Scientist: The target is a cupin type-2 domain-containing protein from Bacillota: MQVQLIRPPKPAADGVSAEMIHNCQDMQVVLIQLSPGGALPVSTSSSSVSLQVVSGRCELVAGAEWVEARAGTMWFYPPGEPFGVRATDEPATVLATYAPRP

The starting nanobody, numbered sequentially along its chain, is: DVQLVESGGGLVQPGGSLRLSCAASESIAGTLGMAWYRQGPGEQRELVAVIFIGGNTYYADSVKGRFTISRDNAKNMVYLLMSNLRPEDTAVYYCNRDNADPWGQGTQVTVSS

Here is the predicted structure of the unmutated complex.
């Protein structure tokens, strides 16, 4: 069993940064920090992906649209489905989980 | 789709060094992470190192302290500097952006005792 403390967000110097929280054969967990106007460009994965907003407010990809999300929102993307996140006027912290590990 | 071409592998003595290169056909600047993987004979492909958007890195325990991943966004290149190589580092090395197709052909690293 491993315990990870998600530290308070640090400002992302270049609009977006990421850090490995957990990595094993069955899953990978990455913490994403977004400053206002920062974005993780839309992408796909061969893994299932979940995006969970940990703090702040942002937008997540929902099909052809961007949908507002804030702390407590969690979205699930099957393999091959486009996913992405972008901050607007506030910073946001987003936890990305991949299963299996990419 | 993005094409990824690995190079820089070869035969090296234990304790030696190599620098692997990965050339991408499209911009990788916006990609969450670029990674190196390796696959030894009869083994599953394993994650070796990741460099994330923003510059943070991750290393598998087996290579921590010996390998350094880096990227040059202007050249669309990812590098793996391997130092103090051991026979167990023998494998085909692949770069990939997200454990997704397409995979390149890889570059063979052989550490001969």

Colleague: All structures and binding effects here are computed rather than measured, and they could be mistaken.

Scientist: What does the first trial, L32Y in the binder's CDR1, do?

Colleague: Computed binding goes down sharply. The leucine rests against target L40, while the tyrosine variant has no reliable docked position. A larger, polar ring may not fit there. The starting design remains the template.

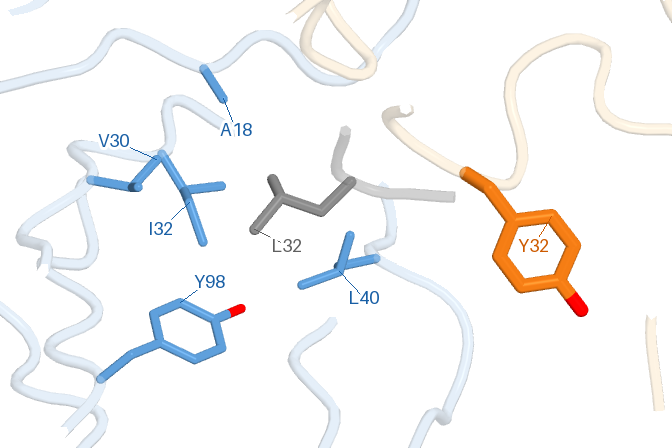
Binder L32Y overlaid on the earlier pose near target I32 and L40, with the old side chain gray, the new one orange and target residues blue. Here and below, any dashes link polar atoms that lie close in one sampled model; the description keeps to bonds found in a majority of the models.

Scientist: How about I53V in CDR2 with D98A in CDR3?

Colleague: Predicted affinity increases, so this becomes the template. Valine keeps the backbone hydrogen bond to target A18 and the packing on V16, and adds S17. Alanine gives up the aspartate's contact with target S45 and only grazes Q28 and P102. Elsewhere, binder R45 gains a hydrogen bond to target R101, while binder Y37 loses one to P102. Either mutation could be responsible.

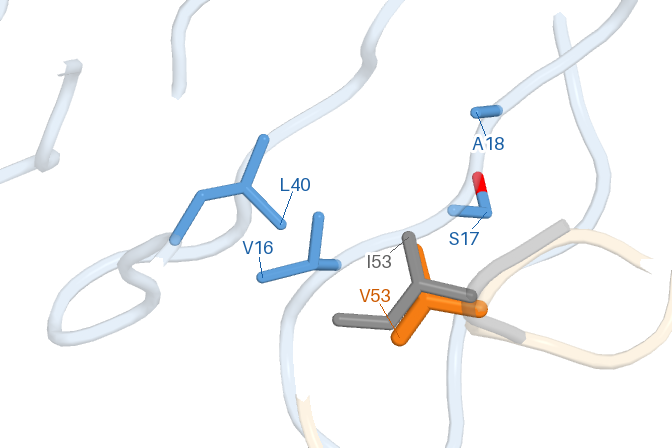
Binder I53V beside target V16, S17 and A18.

Scientist: And N56T with Y58R, both in CDR2?

Colleague: The pair scores far below the template, with no dependable pose. Binder N56 was hydrogen-bonding to the backbone of target A18, and Y58 lay against target M20 and N23, hydrogen-bonding to the latter. Threonine may lack the reach, and arginine the broad ring.

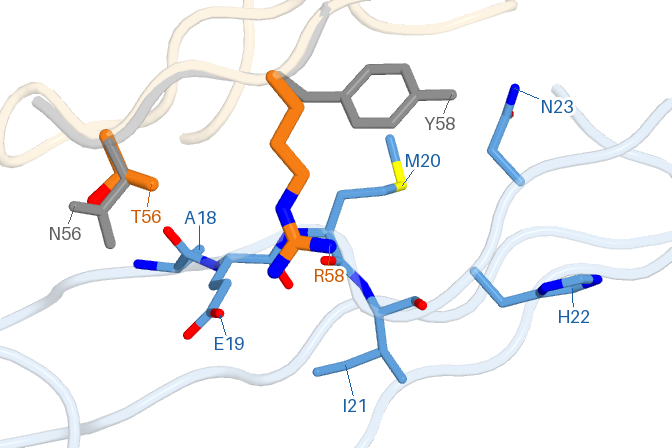
Binder N56T and Y58R overlaid on the earlier pose near target A18, M20 and N23.

Scientist: What happens with A98N alone?

Colleague: It is expected to hurt badly in this template. The alanine only brushes target Q28 and P102, yet with asparagine the binder finds no settled placement. Such faint contacts don't explain the drop.

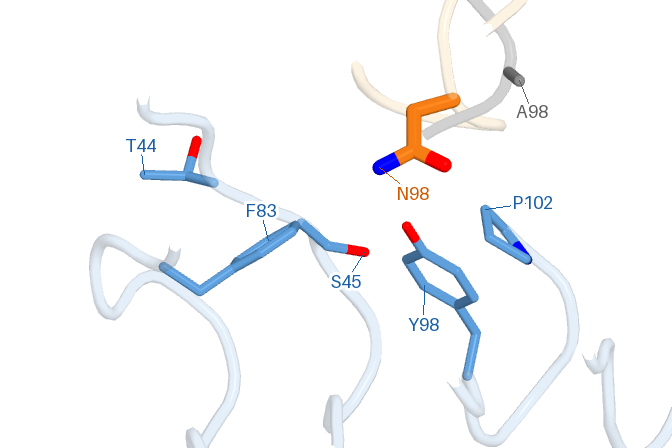
Binder A98N overlaid on the earlier pose near target T44, S45 and P102.

Scientist: What about L32T with Y58R?

Colleague: Predicted affinity decreases steeply, and the docking is uncertain. The binder loses both the leucine, which now sits against target I32, and the tyrosine on target M20 and N23. Both changes plausibly remove useful nonpolar surface.

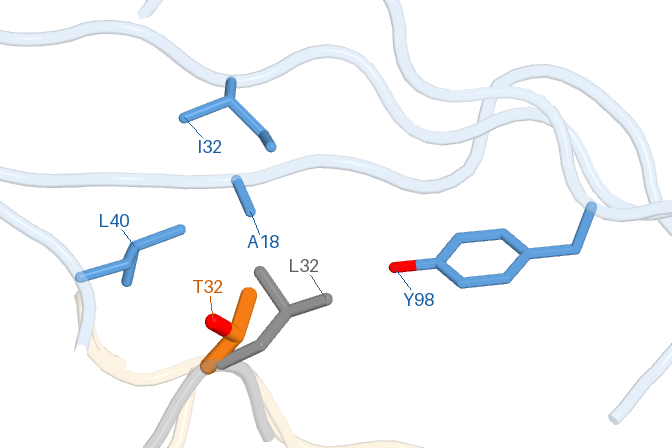
Binder L32T overlaid on the earlier pose near target I32 and L40.

Scientist: How does N99F in CDR3 fare?

Colleague: Computed binding goes up, making this the template. Asparagine packed only against target Y98, whereas phenylalanine also reaches M20, Q28, V30 and P102. The ring probably fills a largely hydrophobic patch. Binder Y37 regains its hydrogen bond to target P102, and binder D101 makes a backbone bond with target T44, though binder V53 loses its bond to A18.

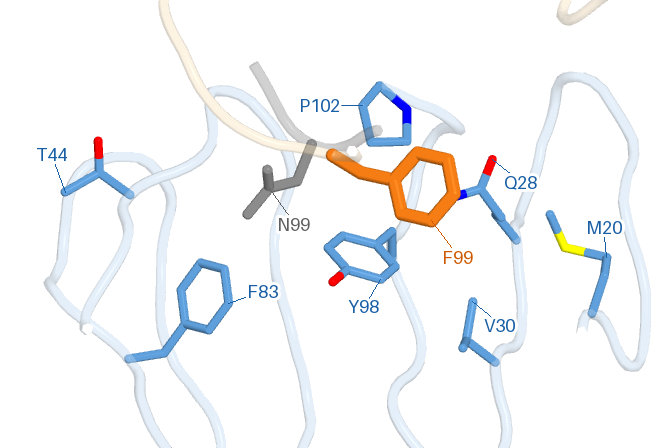
Binder N99F among target M20, Q28, V30, Y98 and P102.

Scientist: And V53E with N56V?

Colleague: That is expected to be a much weaker binder. Glutamate still touches target V16, but puts a charge beside a nonpolar side chain. Valine at 56 cannot make asparagine's hydrogen bond to target A18. The bonds to target P102 and T44 also disappear, suggesting the disturbance spreads beyond CDR2.

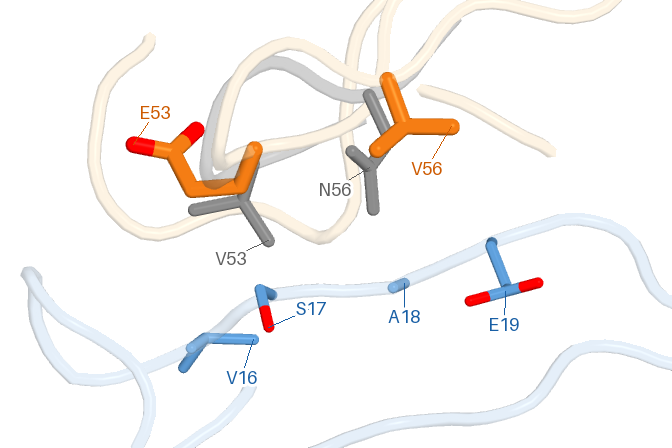
Binder V53E and N56V beside target V16 and A18.

Scientist: What do T31I, Y58W and A98N do together, with one in each CDR?

Colleague: They score above the template and are all carried forward. Isoleucine, like threonine, only skims target L40 and P41. Tryptophan keeps the packing on target M20 and N23 without tyrosine's hydrogen bond. Asparagine bonds to target S43, where alanine had no steady partner. Binder V53 recovers its bond to A18 and binder L47 meets target R101, while binder F99 leaves M20 and V30 and the T44 bond goes. No single mutation can take the credit, but A98N's effect seems to depend on its surroundings.

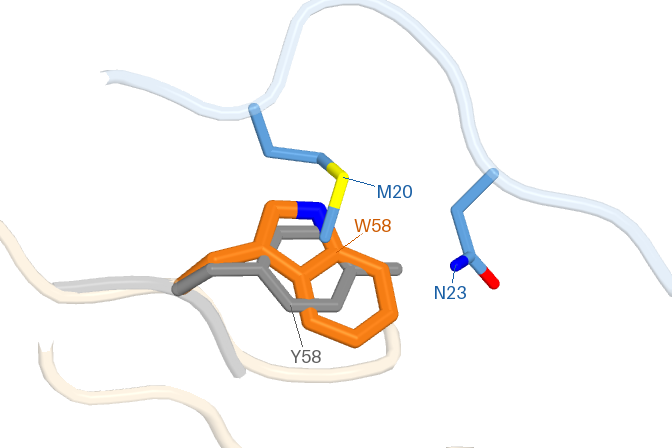
Binder Y58W against target M20 and N23.

Scientist: How about N98H, F99Y and D101L in CDR3?

Colleague: Computed binding goes down. Histidine trades the hydrogen bond to target S43 for one to Q28. Tyrosine keeps target P102, leaves Q28, touches Y98 and bonds through its backbone to S45. Leucine packs on target S46, which aspartate hardly reached. The new contacts apparently don't repay the lost ones.

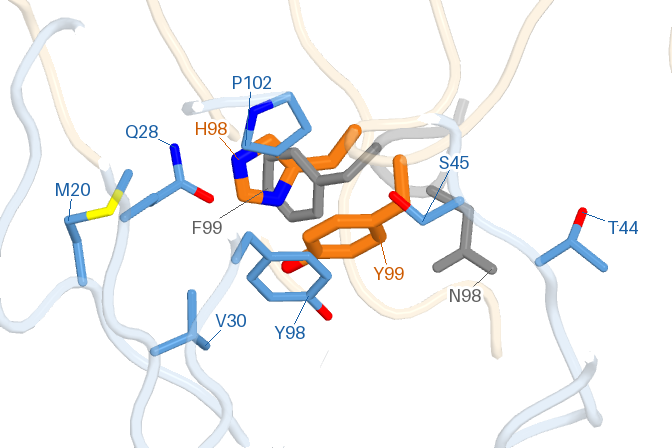
Binder N98H and F99Y near target Q28, S45, Y98 and P102.

Scientist: And F52H and N56F in CDR2, with A100S in CDR3?

Colleague: They are expected to hurt greatly, and no convincing complex emerges. Binder F52 spans target A18, E19, M20 and V30, a mostly nonpolar surface that may suit histidine poorly. N56F removes the hydrogen bond to A18, while binder A100 only grazes target S43 and T44.

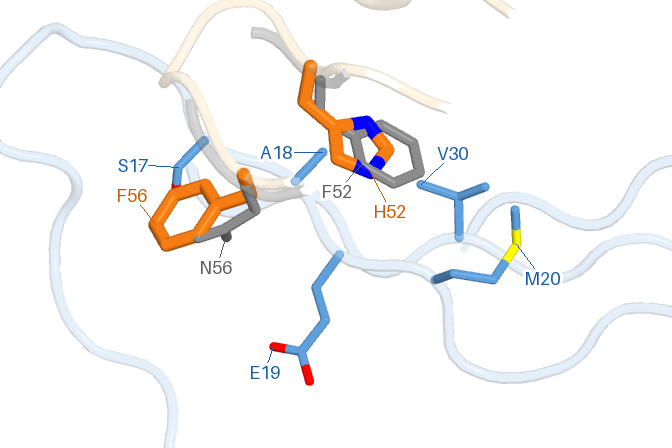
Binder F52H and N56F overlaid on the earlier pose near target A18, E19, M20 and V30.

Scientist: What comes of G30N in CDR1 with V53I and F99N?

Colleague: Predicted affinity falls a long way, leaving no trustworthy pose. Glycine has little contact with target A39, L40 and P41, and valine sits on V16 and S17. Losing the ring on target Q28 and P102 is a likely contributor, since phenylalanine outscored asparagine earlier.

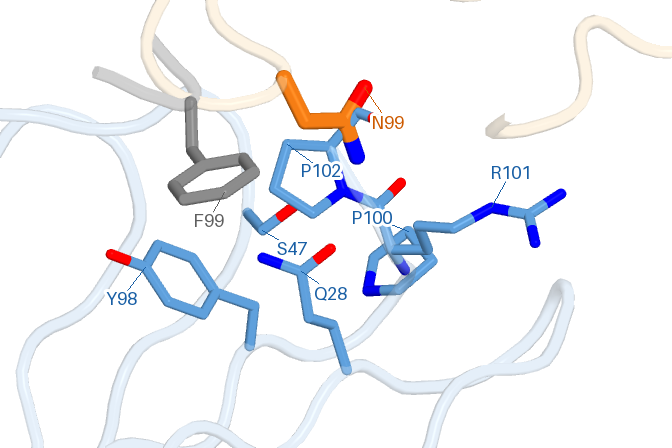
Binder F99N overlaid on the earlier pose near target Q28, Y98 and P102.

Scientist: What about L32I, V53R and W58F?

Colleague: This variant scores below the template. The new isoleucine touches target V16 and L40 as well as target I32, and phenylalanine stays on M20 and N23. Arginine forms a salt bridge with target D14, but the backbone bond to A18 goes. Binder Y37's bond also moves from target P102 to Q28. An exposed salt bridge may be poor compensation for those shifts.

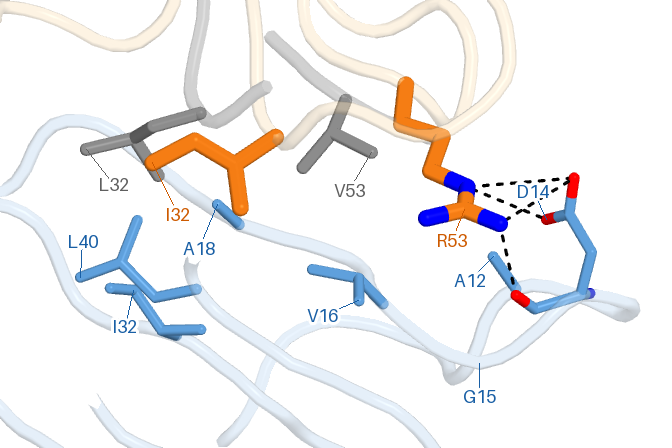
Binder L32I and V53R near target D14, V16, I32 and L40.

Scientist: And I31N with V53I?

Colleague: It is expected to be a weaker binder. Position 31 stays marginal, with asparagine just brushing target P41. Isoleucine at 53 packs on target V16 and L40 but loses S17 and the backbone bond to A18. Its extra carbon may nudge the loop in this template.

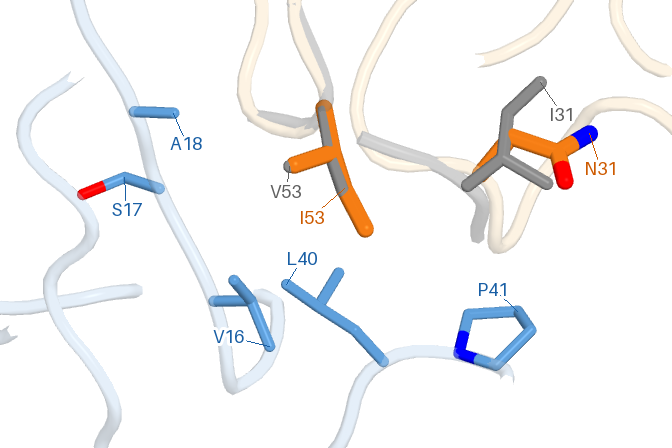
Binder I31N and V53I near target V16, A18, L40 and P41.

Scientist: How do L32F, F52V and F99L turn out?

Colleague: Computed binding drops heavily, and the binder cannot be placed with confidence. A ring replaces the leucine against target I32, while the rings on target A18 to M20 and on Q28 and P102 give way to smaller side chains. All remain hydrophobic, so shape probably matters too.

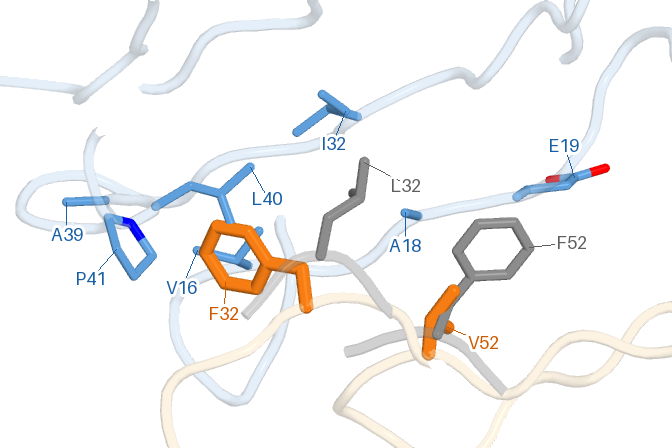
Binder L32F and F52V overlaid on the earlier pose near target A18, E19, I32 and L40.

Scientist: What about F52Y, V53N and D101L?

Colleague: They score far below the template. Tyrosine hydrogen-bonds to the backbone of target M20 but stops packing on M20 and V30. Asparagine bonds to the backbone of target V16, giving up valine's packing and the A18 bond. Leucine gains contacts with target T44 and S45. Trading CDR2's packing for polar contacts may be the cost.

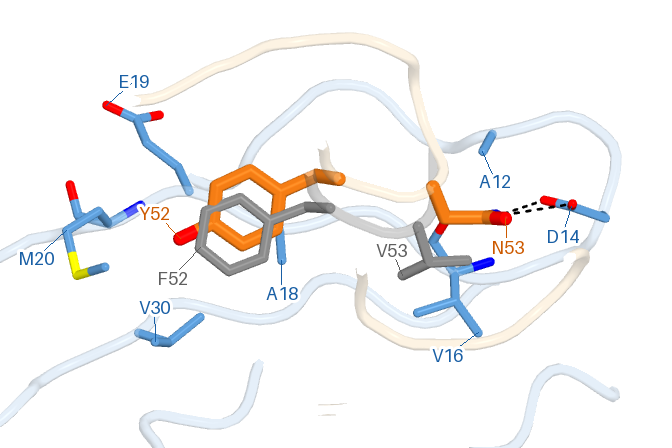
Binder F52Y and V53N near target V16, A18, M20 and V30.

Scientist: And F99N with D101E?

Colleague: Predicted affinity decreases sharply, without a credible pose. Binder D101 scarcely reaches target S46 and glutamate keeps its charge, so losing the ring on target Q28 and P102 is the likelier cause.

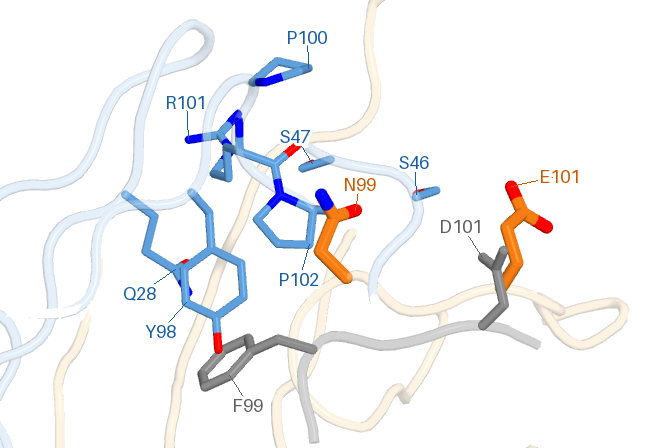
Binder F99N and D101E overlaid on the earlier pose near target Q28, S46 and P102.

Scientist: How about N98T with F99V?

Colleague: The pair is expected to hurt considerably. Threonine loses the hydrogen bond to target S43 and only grazes P102. Valine packs on target F83 and Y98 instead of Q28 and P102. These short, branched side chains may be unable to reach the former partners.

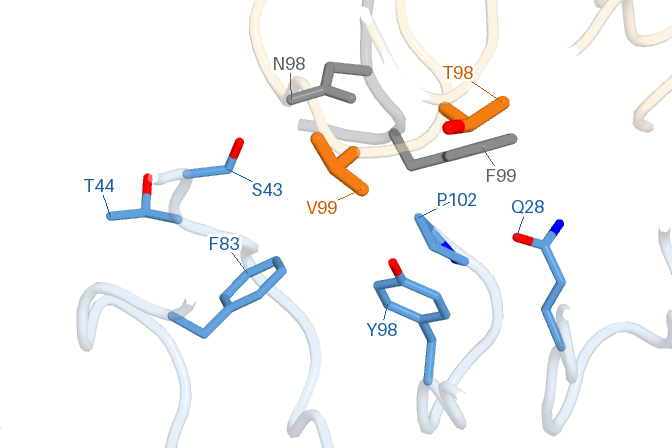
Binder N98T and F99V near target S43, F83, Y98 and P102.

Scientist: And G30S, L32S and N98Y?

Colleague: Computed binding goes far down, with no well-defined docking. Binder G30 has only faint contacts, but serine at 32 removes the leucine against target I32, and tyrosine replaces the asparagine bonded to target S43. Either loss could matter.

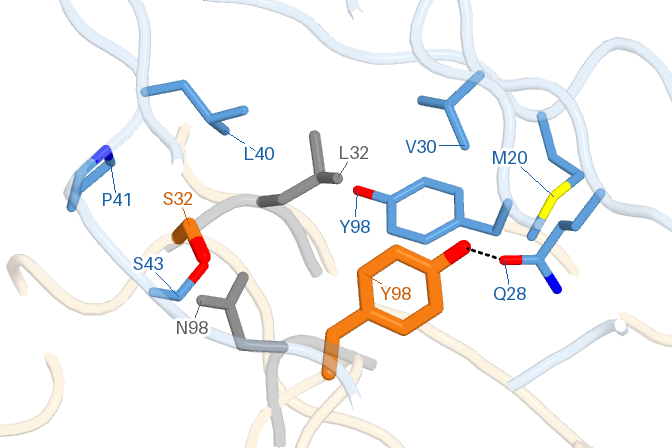
Binder L32S and N98Y overlaid on the earlier pose near target L40, P41 and S43.

Scientist: Which design comes out best overall?

Colleague: The template from trial 8, which differs from the start by T31I, I53V, Y58W, D98N and N99F. It is expected to be a much stronger binder, and its modelled interface is confident: DVQLVESGGGLVQPGGSLRLSCAASESIAGILGMAWYRQGPGEQRELVAVIFVGGNTWYADSVKGRFTISRDNAKNMVYLLMSNLRPEDTAVYYCNRNFADPWGQGTQVTVSS

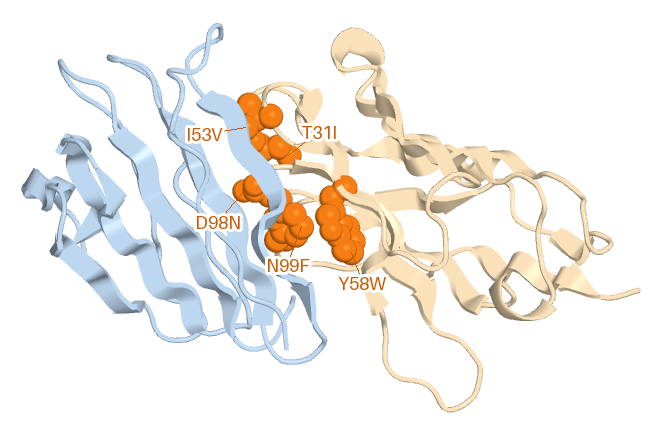
The final complex, with the target pale blue, the binder pale orange and side chains changed from the start as orange spheres.

Scientist: So what does this target want from a binder?

Colleague: The predictions favor well-fitted hydrophobic side chains with a few hydrogen bonds. CDR2 covers the target strand from V16 to N23, using a compact valine at 53, phenylalanine at 52, asparagine at 56 for the A18 backbone and a large aromatic at 58. CDR1 supplies leucine at 32 against target I32. In CDR3, phenylalanine at 99 has the clearest support, since it helped as a lone mutation, while asparagine at 98 reaches target S43 in the right context. The framework contributes too, with binder Y37, Q44 and L47 meeting target P102, Q25 and R101.

The predictions argue against resizing binder L32, replacing the phenylalanines at 52 and 99, putting polar or charged side chains at 53, or giving up N56's hydrogen bond. Most of those warnings come from combined mutations, so they are tentative for any one position.